# Refining a minibinder against a Streptomyces redoxin domain

Target, from a Streptomyces redoxin domain-containing protein: MGDYVGDFALPGGSIEAGRFTRRTYMLCRQRGRVMLLFFSPALGRSDHLERLMAYADLLAERRQPPAWALWAISPDSLSSQEVTAHTRGLTTPLLADDDDGVARMFGLAPADSGRAPAVFLIAPDRTLLWKCLSPAPEALDVPGPFVQDLAH

Starting binder, 67 residues: SEREAARYMRESLEFLRELIRKYARKAASARSERKRRYYSLLLRAARRRLRRLKRSPEYRRYREAQQ

The site combines a helical stretch of the target from Leu49 to Glu61, a patch from His86 to Leu90, and a loop from Pro137 to Leu140. At the start, binder helix 1 lies against the target's Glu50, Met53 and His86 to Arg88, while helix 2 meets Ala54, Asp57, Leu58, Glu61 and Leu140.

All structures and binding outcomes here are computed predictions, not laboratory measurements. Each trial makes one replacement in the binder and is compared with the baseline, the best design so far.

## Trial 1: F15D

What happens when Phe15, in binder helix 1, becomes aspartate?

Result: Predicted affinity is far lower. The phenylalanine ring rests against the target's Met53 and Arg88, and without it the binder cannot be placed reliably. Aspartate could in principle pair with arginine, but it is probably too short and polar to cover this surface.

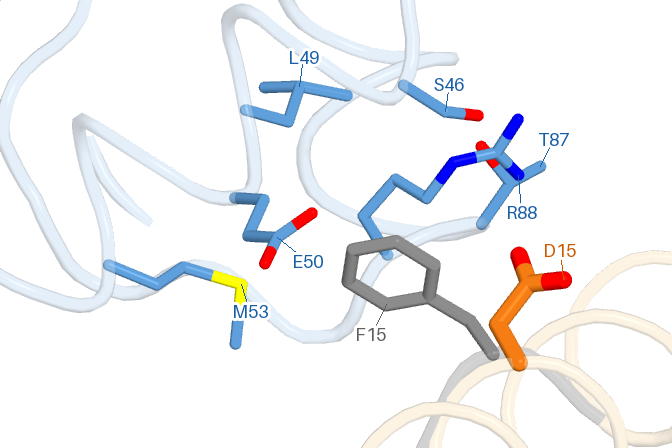
F15D laid onto the baseline pose near target Met53 and Arg88, with the old side chain gray, the new one orange and target residues blue. Dashes in these pictures mark polar contacts in a single prediction; some don't hold up in repeat predictions, and the text doesn't count them.

## Trial 2: L19T

How does threonine fare in place of Leu19, a turn further along helix 1?

Result: It is predicted to weaken binding greatly. Leucine touches the target's Glu50 and Met53, whereas the variant has no dependable pose. Threonine offers less reach and less nonpolar surface, and is less suited to helices, any of which may contribute.

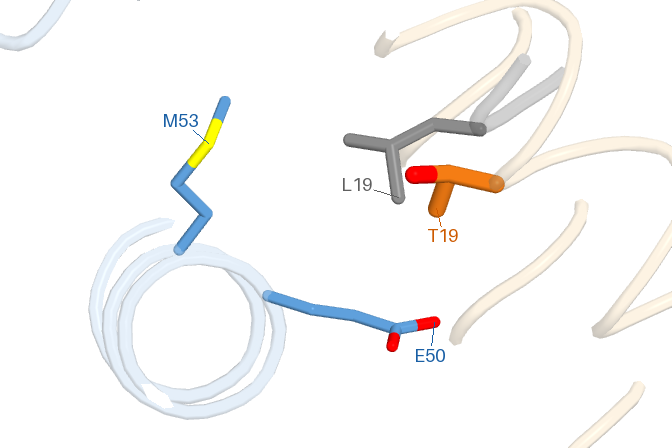
L19T beside target Glu50 and Met53.

## Trial 3: F15Y

What does adding a hydroxyl to the binder's Phe15 do?

Result: F15Y is predicted to strengthen binding and becomes the baseline. Tyrosine keeps the ring's contacts with target Met53 and Arg88. Elsewhere, binder Tyr23 gains packing and a hydrogen bond with target Glu50, and binder Arg34 reaches target Ala139. Binder Leu19 and Lys22 stop packing against Glu50, and Ser12 loses a hydrogen bond to the target's Thr87 backbone. The gain may come from this resettling, since no hydrogen bond appears for the new hydroxyl.

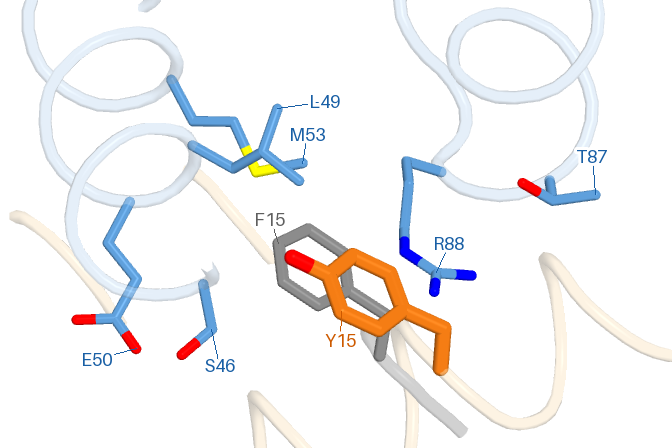
F15Y among target Leu49, Glu50, Met53, Thr87 and Arg88.

## Trial 4: S29R

Does arginine in place of Ser29, in binder helix 1, make a difference?

Result: Predicted affinity is essentially unchanged, and the baseline stays. Neither side chain makes lasting contact with the target, so the added charge apparently has no partner there.

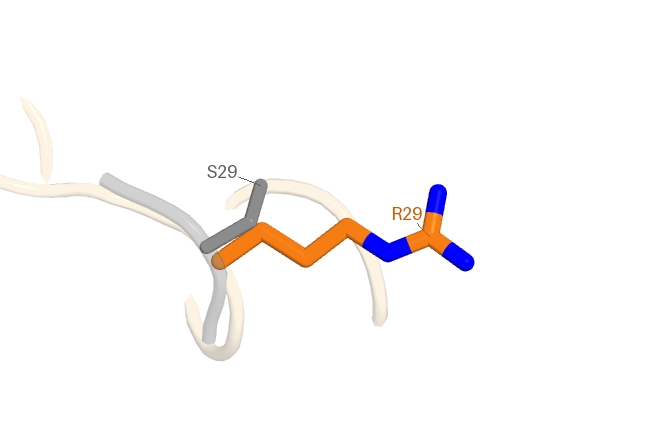
S29R, with no target residue near enough to be drawn.

## Trial 5: Y15Q

What if the binder's Tyr15 becomes glutamine?

Result: This is expected to hurt binding badly. Tyrosine lies against target Met53 and Arg88, but the glutamine variant finds no convincing position. With both aspartate and glutamine faring poorly, the broad aromatic face shared by phenylalanine and tyrosine seems to be what matters.

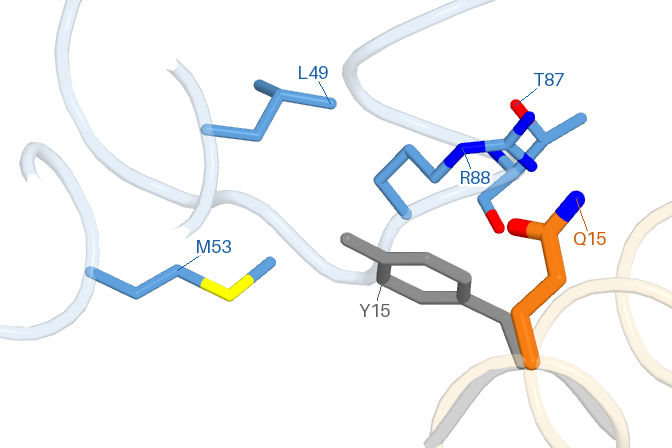
Y15Q laid onto the baseline pose near target Leu49, Met53, Thr87 and Arg88.

## Trial 6: Y8E

How does the design respond to glutamate at Tyr8, early in helix 1?

Result: Predicted affinity falls sharply. The tyrosine sits against the target's His86 and Thr87, and the variant's placement is uncertain. A flexible, charged side chain probably cannot supply the ring's flat packing surface.

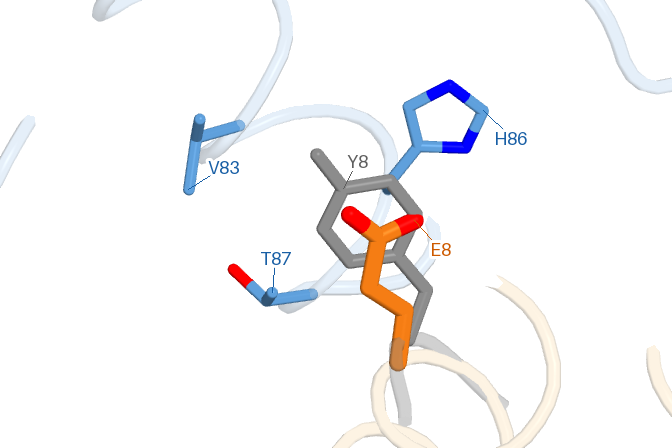
Y8E laid onto the baseline pose near target Val83, His86 and Thr87.

## Trial 7: R48A

What follows from shortening Arg48, in binder helix 2, to alanine?

Result: The replacement is predicted to weaken binding substantially. Arginine forms salt bridges with target Asp57 and Glu61 and touches Ala60, while alanine makes no steady contact. Binder Arg49 gains a hydrogen bond to the target's Gly89 backbone, but this apparently cannot offset the lost charge pairing.

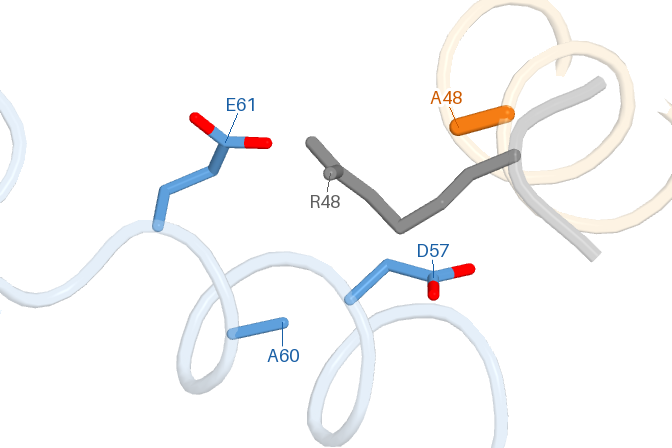
R48A opposite target Asp57, Ala60 and Glu61.

## Trial 8: R34Y

What is the effect of tyrosine at Arg34, near the start of helix 2?

Result: It is expected to hurt binding severely, leaving no trustworthy pose. Arginine hydrogen-bonds to the backbone of target Pro137 and Glu138 and touches Ala139. Its flexible, donor-rich side chain suits exposed backbone carbonyls, an arrangement that a rigid ring with one hydroxyl is unlikely to reproduce.

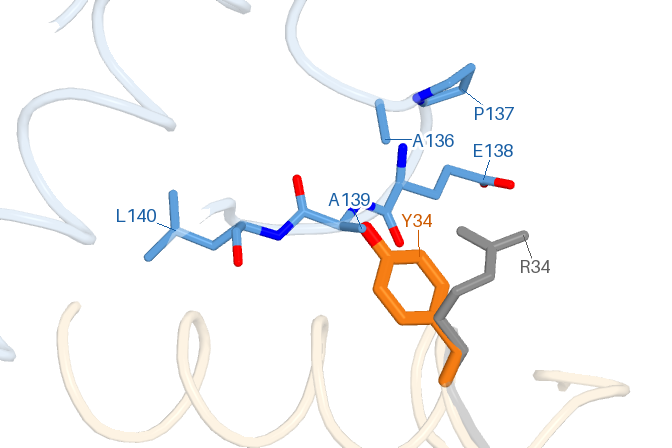
R34Y laid onto the baseline pose beside target Pro137, Glu138, Ala139 and Leu140.

## Trial 9: Y38K

What happens when lysine replaces Tyr38, also in binder helix 2?

Result: Predicted affinity is much lower. Tyrosine lies along the target's Glu138, Ala139 and Leu140, whereas the variant cannot be positioned with confidence. Although lysine might pair with Glu138, its narrow chain probably covers this loop poorly.

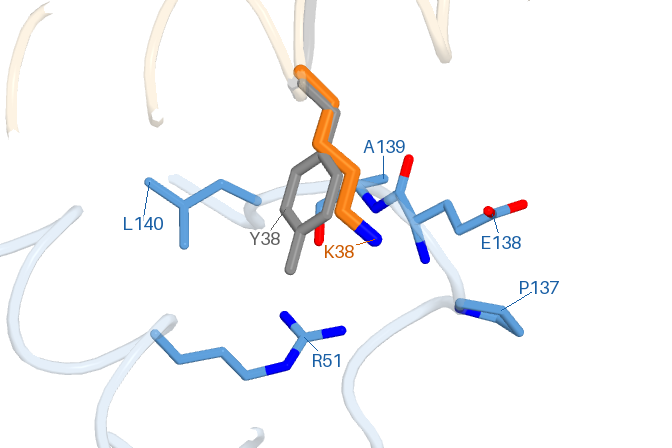
Y38K laid onto the baseline pose near target Arg51, Glu138, Ala139 and Leu140.

## Trial 10: L16V

How does valine compare with Leu16 in binder helix 1?

Result: L16V is predicted to weaken binding, and the baseline stays. Leucine only grazes target Arg88, and valine has no lasting contact. Binder Arg34, Leu41 and Leu42 lose packing against target Ala139, Ala54 and Glu50 respectively, while binder Ser12, Leu19 and Arg48 gain contacts. These scattered shifts suggest that Leu16 helps set the binder's shape, though they do not establish a cause.

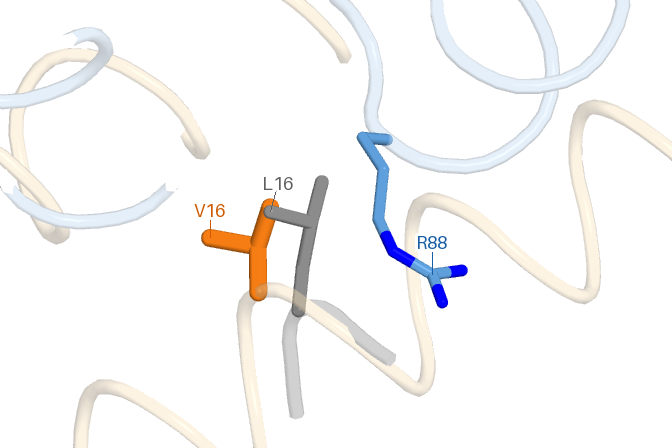
L16V near target Arg88.

## Trial 11: L42A

What if Leu42, in the middle of binder helix 2, becomes alanine?

Result: A large drop in affinity is predicted. Leucine leans against target Glu50, and the alanine variant has no well-defined pose. Losing that bulk may leave a gap at the interface or between the binder's own helices.

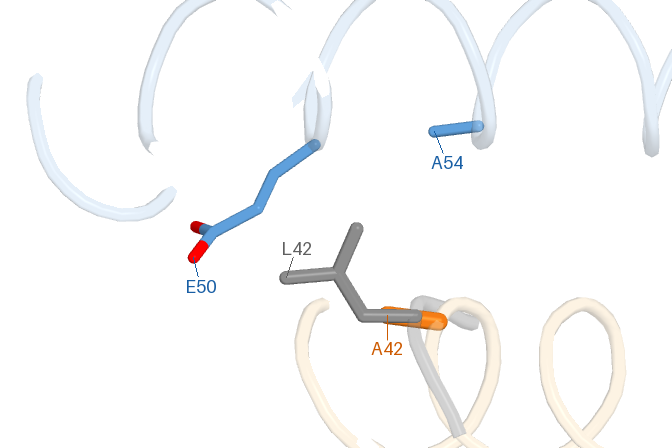
L42A laid onto the baseline pose near target Glu50 and Ala54.

## Trial 12: L19K

How does lysine fare at the binder's Leu19?

Result: It is expected to hurt binding greatly. In this baseline, leucine only brushes target Met53, yet the variant cannot be docked reliably. So light a contact does not explain the loss. Together with L19T, it suggests a need for nonpolar bulk here, perhaps partly to support the binder's fold.

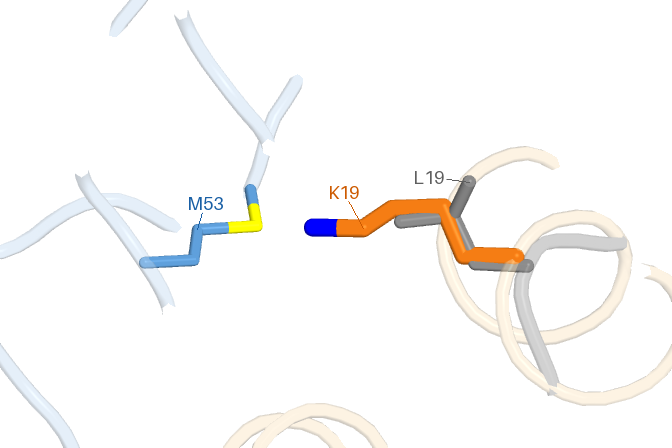
L19K laid onto the baseline pose beside target Met53.

## Trial 13: S12A

What does removing the hydroxyl from Ser12, in binder helix 1, do?

Result: S12A is expected to help binding and joins F15Y in the baseline. Serine and alanine both sit against target Thr87, so the contacts do not explain the gain. Alanine may stabilize the helix or be easier to bury in a close fit.

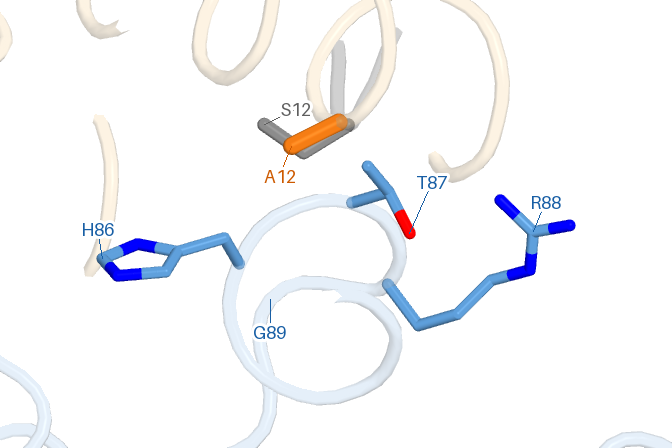
S12A beside target His86, Thr87, Arg88 and Gly89.

## Trial 14: A45L

What happens when Ala45, in binder helix 2, grows to leucine?

Result: Predicted affinity is higher, and A45L is carried into the baseline. Alanine touches only target Asp57, while leucine also reaches Ala54 and Leu58, plausibly filling spare room with nonpolar surface. Binder Leu19 now presses against target Glu50 and Met53, and binder Ala12 trades its packing with Thr87 for a backbone-to-backbone hydrogen bond. Binder Arg34 and Leu41 lose packing against target Ala139 and Ala54, respectively.

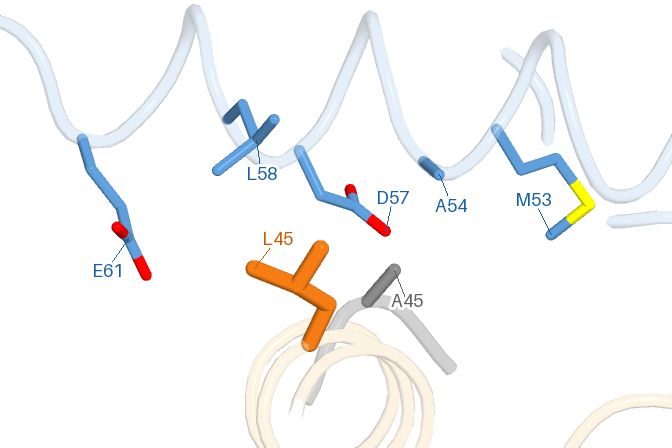
A45L among target Met53, Ala54, Asp57, Leu58 and Glu61.

## Trial 15: Y8R

How does arginine compare with the binder's Tyr8?

Result: It is predicted to weaken binding, so tyrosine stays. Arginine touches and hydrogen-bonds to target His86 but gives up the ring's contact with Thr87. As with Y8E, a charged chain seems a poorer match than a ring spanning both residues.

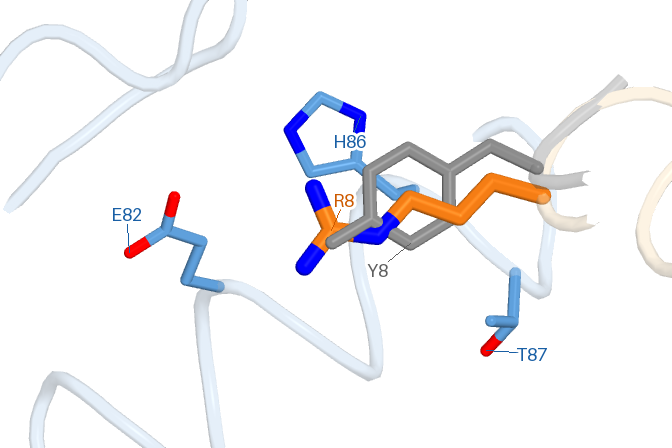
Y8R near target Glu82, His86 and Thr87.

## Trial 16: L42M

What does methionine do in place of the binder's Leu42?

Result: Predicted affinity is about the same, and the baseline keeps leucine. Leucine now makes only glancing contact with target Ala54. Methionine lies against both Glu50 and Ala54, but binder Leu19 loses its packing with Met53, and these changes may cancel. Taken with L42A, this suggests that nonpolar bulk matters more here than exact shape.

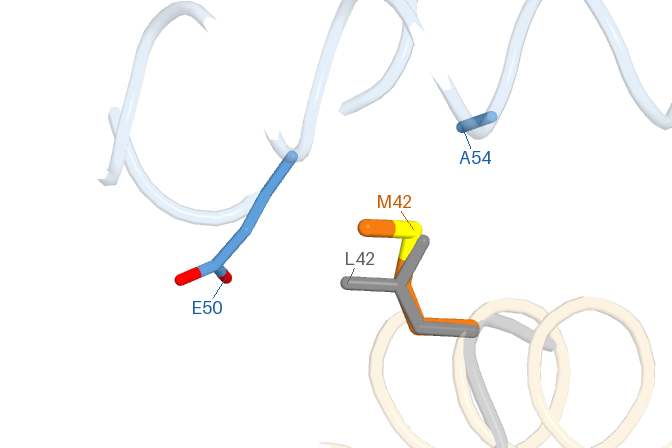
L42M beside target Glu50 and Ala54.

## The final design

The best design carries S12A, F15Y and A45L. It is predicted to bind far more strongly than the starting binder, with a confidently modelled interface.

Final binder: SEREAARYMREALEYLRELIRKYARKAASARSERKRRYYSLLLRLARRRLRRLKRSPEYRRYREAQQ

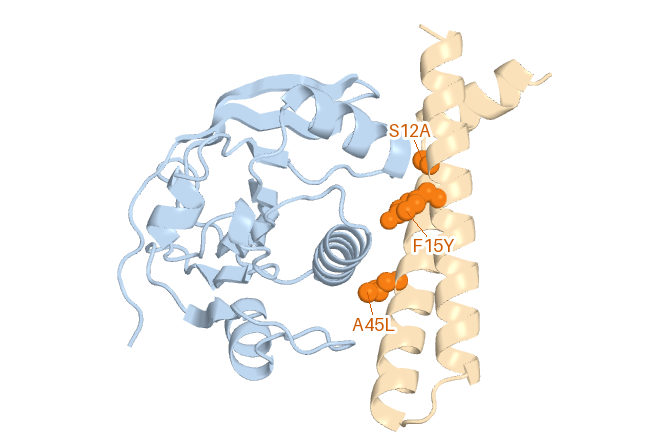
The final complex, with the target pale blue, the binder pale orange and the side chains that differ from the start as orange spheres.

## What this target wants from a binder

The predictions favor aromatic rings at three binder positions: Tyr8 against target His86 and Thr87, Tyr15 against Met53 and Arg88, and Tyr38 along Glu138 to Leu140. They favor nonpolar side chains between these, with a small alanine at position 12, leucine at 16 and 19, leucine or methionine at 42, and leucine at 45 reaching target Ala54 and Leu58.

Positive charge suits the target's acidic residues. In the final model, binder Arg44 and Arg48 pair with target Glu61, Arg49 and Arg52 with Asp57, Lys22 with Glu50, and Lys35 with Glu138. Of these, only Arg48 is tested, and its long, charged side chain appears important. Arginine is also favored over tyrosine at binder position 34, although it has no steady target contact in the final model.

The predictions argue against trading the rings or Leu19 for polar or charged side chains, even with an opposite charge nearby, and against shortening binder Leu16, Leu42 or Arg48.